Researcher: How does a small helical binder cover exposed aromatic and aliphatic side chains while satisfying the acidic residues beside them? That is the problem at this site on an OmpR-family DNA-binding response regulator from Bacteroidota.

Target: MKTLLIAENNSDFAYVVEWHFQQKGMRVFTAASGKKALELYHTHSPNIVLLDISLDDDIDGKEVARRIRAKDKYTPILFMSGESKSPADVVEGFDIGCNFFLKKPVTIEEIEAHINTLQNTKSSQLVYKISGVIFNTENRTLSFDGKTEYLTEKETKVLQILADYLNNVVELQTILDNVWNGELSEESLRNNISSLRKKLASANLNIKTIKNKGYMLNDAG

Starting minibinder: MLEELIEIYNELKRLYPSFSKKNKEKFEGLEALYYLFKKHQPEEGIRVAIMRMKRFREELRRQ

Modelled complex:
Amino acid sequence: MKTLLIAENNSDFAYVVEWHFQQKGMRVFTAASGKKALELYHTHSPNIVLLDISLDDDIDGKEVARRIRAKDKYTPILFMSGESKSPADVVEGFDIGCNFFLKKPVTIEEIEAHINTLQNTKSSQLVYKISGVIFNTENRTLSFDGKTEYLTEKETKVLQILADYLNNVVELQTILDNVWNGELSEESLRNNISSLRKKLASANLNIKTIKNKGYMLNDAG
Amino acid sequence: MLEELIEIYNELKRLYPSFSKKNKEKFEGLEALYYLFKKHQPEEGIRVAIMRMKRFREELRRQ
Repeated sequence: MKTLLIAENNSDFAYVVEWHFQQKGMRVFTAASGKKALELYHTHSPNIVLLDISLDDDIDGKEVARRIRAKDKYTPILFMSGESKSPADVVEGFDIGCNFFLKKPVTIEEIEAHINTLQNTKSSQLVYKISGVIFNTENRTLSFDGKTEYLTEKETKVLQILADYLNNVVELQTILDNVWNGELSEESLRNNISSLRKKLASANLNIKTIKNKGYMLNDAG
Repeated sequence: MLEELIEIYNELKRLYPSFSKKNKEKFEGLEALYYLFKKHQPEEGIRVAIMRMKRFREELRRQ
């Protein structure tokens, strides 16, 4: 079951988000302060975090995101703000490591569209073009140097999450959660990585093992 | 129940220009709630929306 944490001090708007995503089969945790948001994040490890920048206590939404990103580079974070944004505020949000920035008034449908994009590797991109390699997730192919390699479903999903985080480490548990629904299958992951390495052998893309952390898709440059 | 929701929403919306900044911000959450539950019309959701709007109205009257 996918989980959403929302940090929003307007209790009626928080209830709107909670009700809507519960109808979509998500488990939703709601916090009215930055302190509570961090507590719920730590306790429940949500799949996605939605943060209003303007929380009421000493820990605002930016500080919540900063503390999350100190140890967690990958859990998607969306910011919301009801105030007009200077370009500097938007840049700061992305520098902290948020994935999207939403200007209120925002519809629930708009929030859902961004959550679907961030949460689900199946809806991330259909085609990746990286260093001369064309990776098509729809037909499960790798094309480079006039050649086409075919991928299994699992290989496609593994490569897609690595490509979404190109040149950044994706932790083992994140890959297992997204491809195997949180079930432990490190052997299966190692087998898929080995197969992908063989299929990429002459390409300018490498899958690196990062000791005690996970894997990284790395391009030549 | 939907008629009651619409009536209390319209009452509050008519007063909206006179709300303080803080009260305008509070009401905008209620407005999101109104549109969501007006669209989907879940019986319990409509009841909750009415209750929350009545609570907000009482808070305004005490100011």

Modeller: The binder's second and third helices lie against the target's Phe13, Tyr15, Val16 and Trp19, with salt bridges to target Asp12 and Glu109. Both structures and binding changes are computational predictions, not measurements. Each mutant is made from, and compared with, the best design so far: the incumbent.

Researcher: Can I order G29W without losing binding?

Modeller: No, binding is predicted to drop sharply. Binder Gly29, in helix 2, grazes target Asn10, Asp12, Phe13 and Val16. Tryptophan yields no reliable pose, perhaps because the helix sits too close to admit its rings.

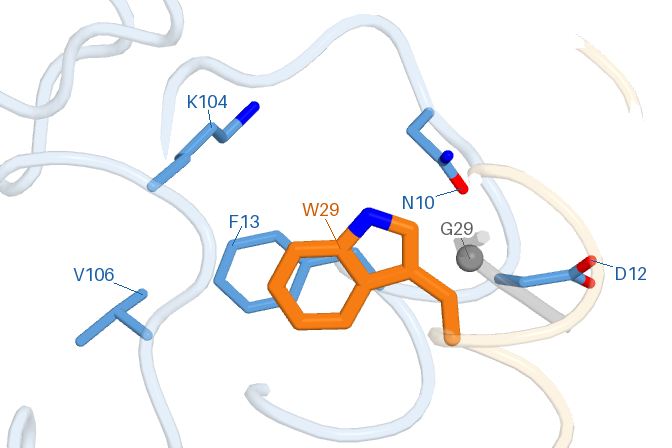
G29W near target Asn10, Asp12 and Phe13, with the old residue gray, the new orange and the target's blue. Here and below, any dashes link polar atoms that lie close in one sampled model; some don't hold up in repeat predictions, and the text doesn't count them.

Researcher: Would you expect V48P to destabilise the complex?

Modeller: No, predicted stability is about the same, so the incumbent stays. Binder Val48, in helix 3, rests on target Tyr15. Proline loses that contact, and packing lapses between binder Phe37 and target Trp19, and binder Arg52 and target Tyr15. The contacts don't explain this tolerance.

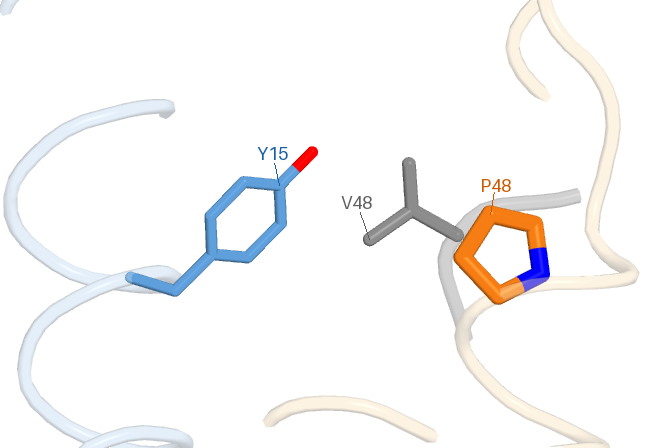
V48P beside target Tyr15.

Researcher: Is G29S worth trying?

Modeller: Probably not; binding is predicted to fall steeply. Where glycine just fits beside the target, serine leaves the binder without a dependable placement. Even a small side chain seems too much.

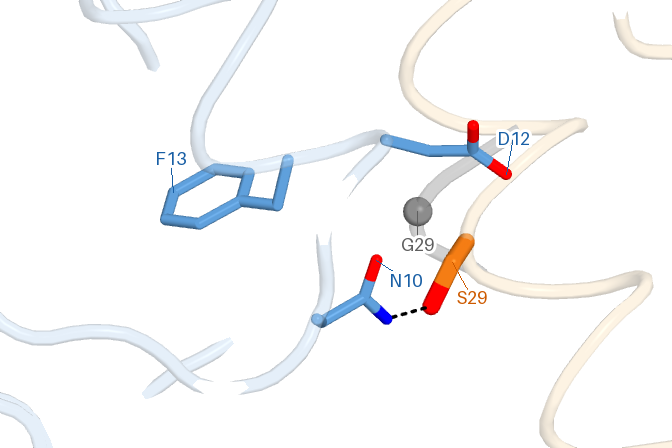
G29S with target Asn10, Asp12 and Phe13.

Researcher: Can I make F37V and keep binding?

Modeller: No, a large loss is expected. Binder Phe37, in helix 2, lies against target Tyr15 and Trp19. With valine the pose is uncertain; a short, branched side chain probably cannot span those rings.

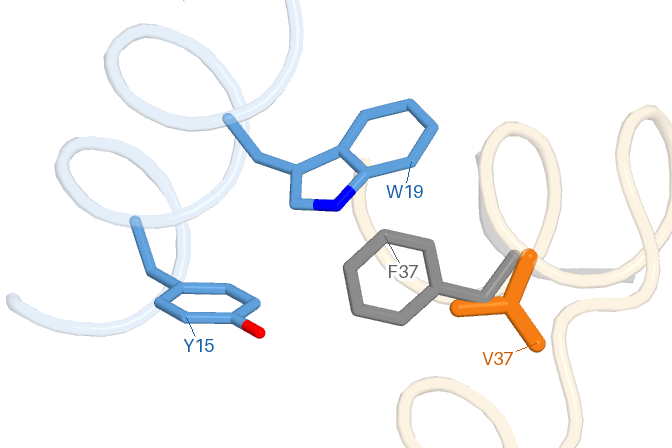
F37V with target Tyr15 and Trp19.

Researcher: Would E28M destabilise the complex?

Modeller: No, the modelled complex is stabilised, and E28M is carried forward. Neither glutamate nor methionine at this helix 2 position touches the target consistently, so contacts don't explain the gain. Removing negative charge near an acidic surface might help.

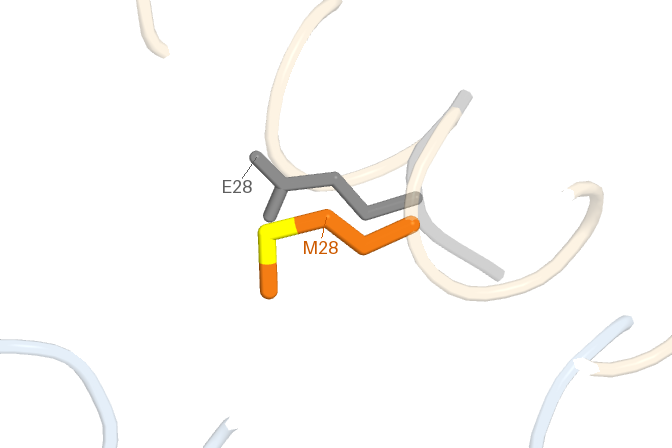
E28M, with no target residue close enough to draw.

Researcher: I'm thinking about K26R. Worth it?

Modeller: Not for binding; little difference is expected, and lysine stays. Either side chain, projecting from helix 2, only brushes target Asn10 and Asp12, and the charge is unchanged.

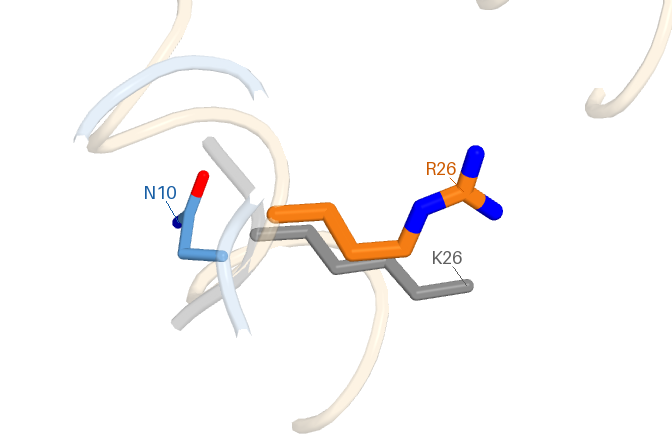
K26R beside target Asn10.

Researcher: Could I order L33F without sacrificing binding?

Modeller: No, predicted binding is far weaker. Binder Leu33, in helix 2, nestles against target Tyr15 and Val16. Phenylalanine gives no trustworthy pose, suggesting that its rigid ring does not fit there.

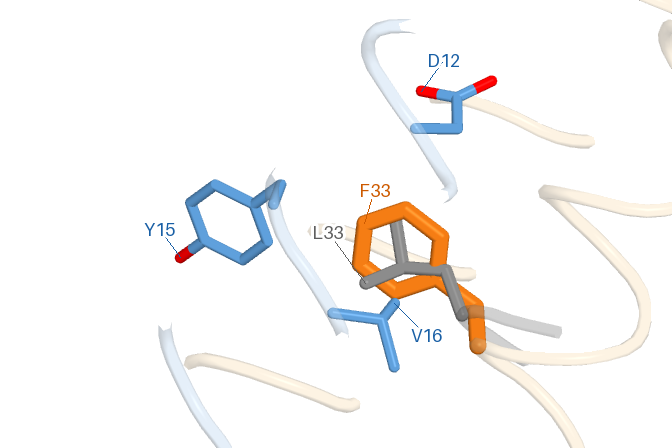
L33F with target Asp12, Tyr15 and Val16.

Researcher: Do you expect L33M to make the complex less stable?

Modeller: No, it is predicted to be more stable, so L33M joins E28M in the incumbent. Methionine keeps leucine's contacts with target Tyr15 and Val16 and also reaches Asp12. Its flexible, unbranched chain may follow a surface that a ring cannot.

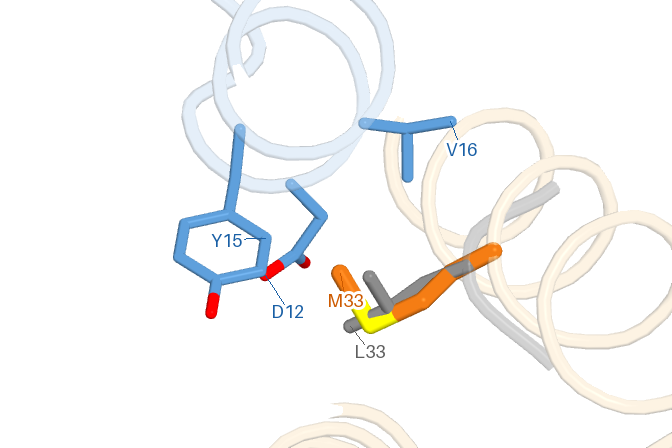
L33M with target Asp12, Tyr15 and Val16.

Researcher: Is V48T worthwhile?

Modeller: Not for binding, which is predicted to hold level; valine stays. Threonine has a similar shape and likewise leans on target Tyr15, its hydroxyl apparently adding little.

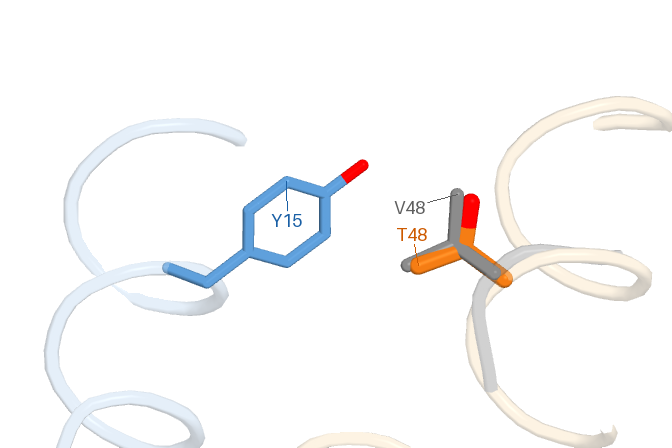
V48T beside target Tyr15.

Researcher: Can I introduce F37R without losing binding?

Modeller: No, computed binding falls a long way. Arginine trades phenylalanine's aromatic packing for a hydrogen bond to target Tyr15. Binder Met33 loses target Tyr15 and Val16, and binder Leu30 loses target Asp12. New contacts, from binder Met28 to target Val106 and binder Ala32 to target Val16, apparently cannot repay that disruption.

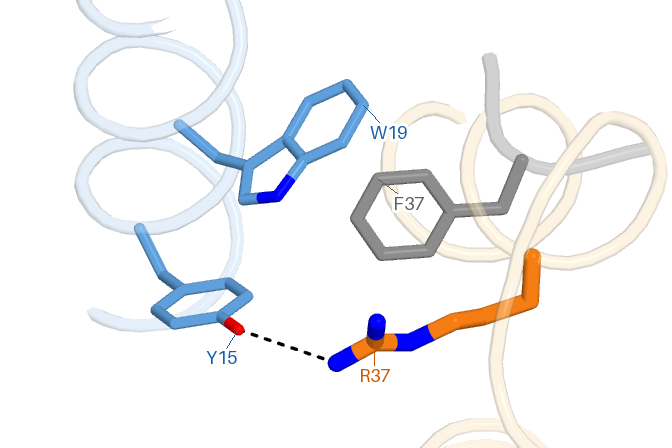
F37R with target Tyr15 and Trp19.

Researcher: Would G29F destabilise the complex?

Modeller: Yes, severely, according to the prediction. Glycine's close approach gives way to no convincing pose. As with tryptophan and serine, lack of room is the likely cause.

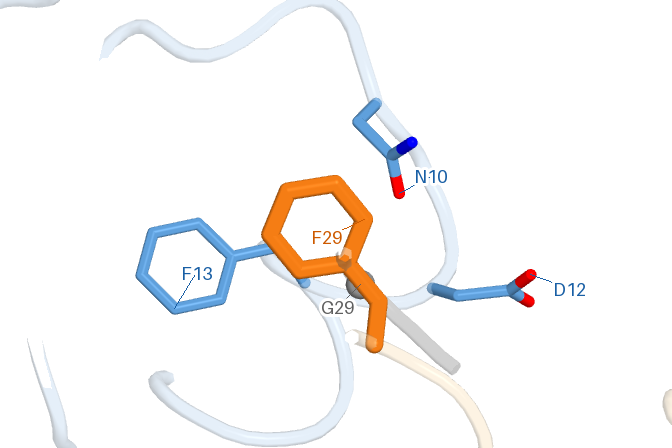
G29F with target Asn10, Asp12 and Phe13.

Researcher: Is F37I worth a try?

Modeller: Probably not; much weaker binding is predicted, and the binder cannot be placed reliably. Isoleucine is hydrophobic, but covering target Tyr15 and Trp19 seems to take phenylalanine's reach and flat face as well.

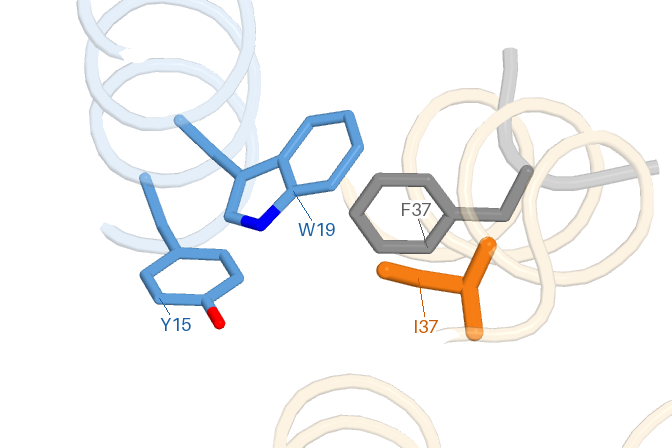
F37I with target Tyr15 and Trp19.

Researcher: Would binding hold if I ordered P42I?

Modeller: No, it is predicted to drop. Binder Pro42, in the loop between helices 2 and 3, touches target Trp19. Isoleucine does too, but binder His40 loses its contact with that ring. Proline's constrained backbone may hold the turn in a useful shape.

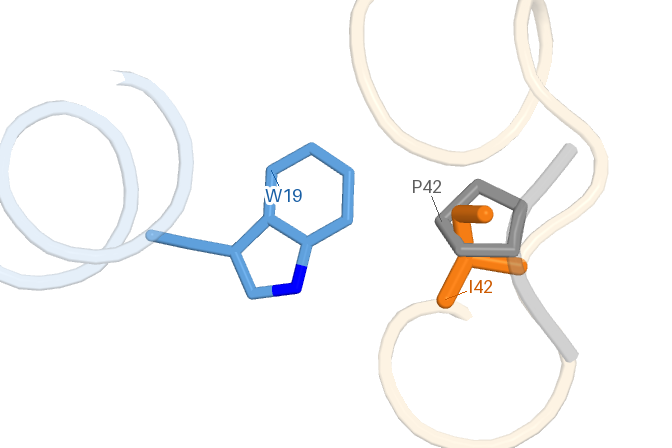
P42I beside target Trp19.

Researcher: Would you expect L36Y to destabilise the complex?

Modeller: No, stabilisation is predicted, and L36Y enters the incumbent. Binder Leu36, in helix 2, meets target Val16, Trp19 and His20. Tyrosine keeps those, extends to target Ile108 and hydrogen-bonds to target His20, so both ring and hydroxyl plausibly contribute. Target Trp19 also gains contact with binder Glu44 while losing binder His40.

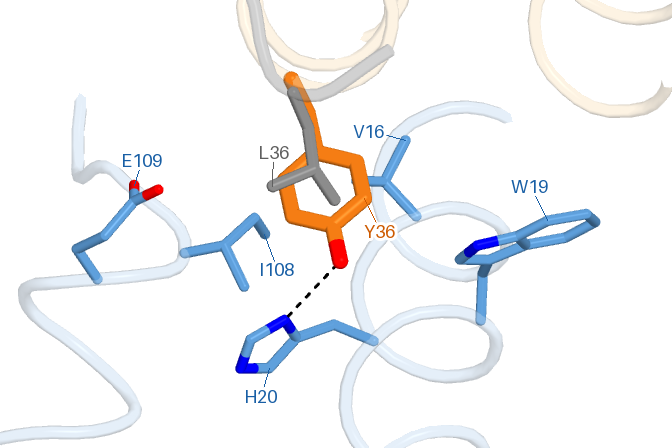
L36Y with target Val16, Trp19, His20, Ile108 and Glu109.

Researcher: I'm considering G45W. Worth it?

Modeller: Probably not; a large fall in binding is predicted. Binder Gly45, in helix 3, skims target Trp19. Tryptophan presses on target Tyr15 and Trp19, but binder Glu44 loses its contact with the latter. The bulk may wedge the surfaces out of their best fit, though contacts alone don't explain so large a loss.

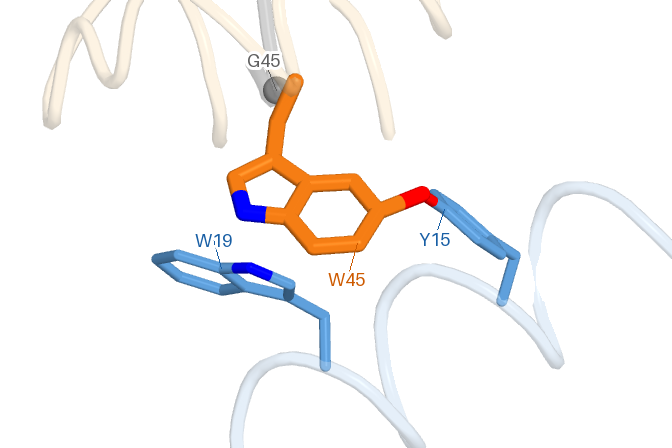
G45W with target Tyr15 and Trp19.

Researcher: Can I order V48I without giving up binding?

Modeller: Yes, binding is expected to hold steady, though without a gain the incumbent remains. Isoleucine keeps valine's contact with target Tyr15. Binder Arg52 loses a hydrogen bond to the backbone of target Ser11, at little apparent cost.

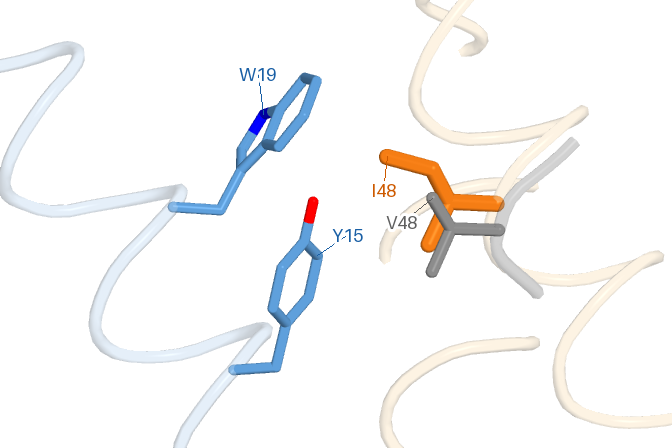
V48I with target Tyr15 and Trp19.

Researcher: Which design comes out best overall?

Modeller: E28M+L33M+L36Y, predicted to bind far better than the start.

Its sequence: MLEELIEIYNELKRLYPSFSKKNKEKFMGLEAMYYYFKKHQPEEGIRVAIMRMKRFREELRRQ

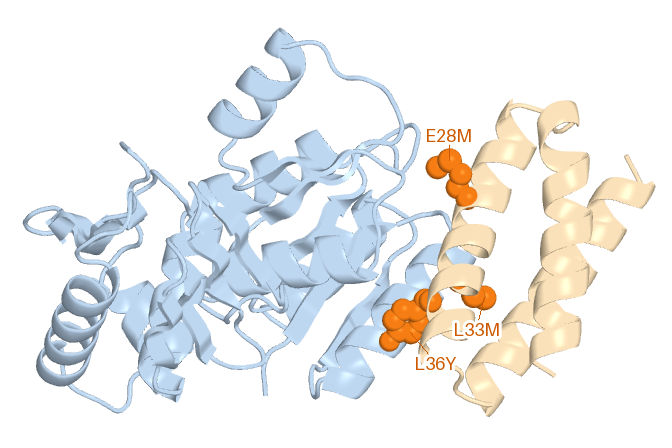
The whole complex, with the target pale blue, the binder pale orange and the E28M+L33M+L36Y side chains as orange spheres.

Researcher: What does this target want from a binder?

Modeller: The predictions favor closely fitted hydrophobic cover for target Tyr15, Val16 and Trp19. On the binder, that means flexible methionine at 33, aromatic phenylalanine at 37, proline in the loop at 42, and tyrosine at 36, which adds a hydrogen bond to target His20. Methionine is also favored over glutamate at binder position 28, for reasons that remain unclear.

Around that centre, binder Arg52 and Lys39 form salt bridges with target Asp12 and Glu109 respectively. Binder Ala32 covers target Phe13, binder Leu30 meets target Asp12, and binder Glu25 makes a backbone hydrogen bond with target Asn10. No mutant tests those positions directly.

The predictions favor keeping glycine at binder positions 29 and 45: even serine is costly at the first, as is tryptophan at the second. They also argue against phenylalanine at 33, isoleucine at 42, and valine, isoleucine or arginine at 37. Binder positions 26 and 48 tolerate the changes tried, with no predicted gain.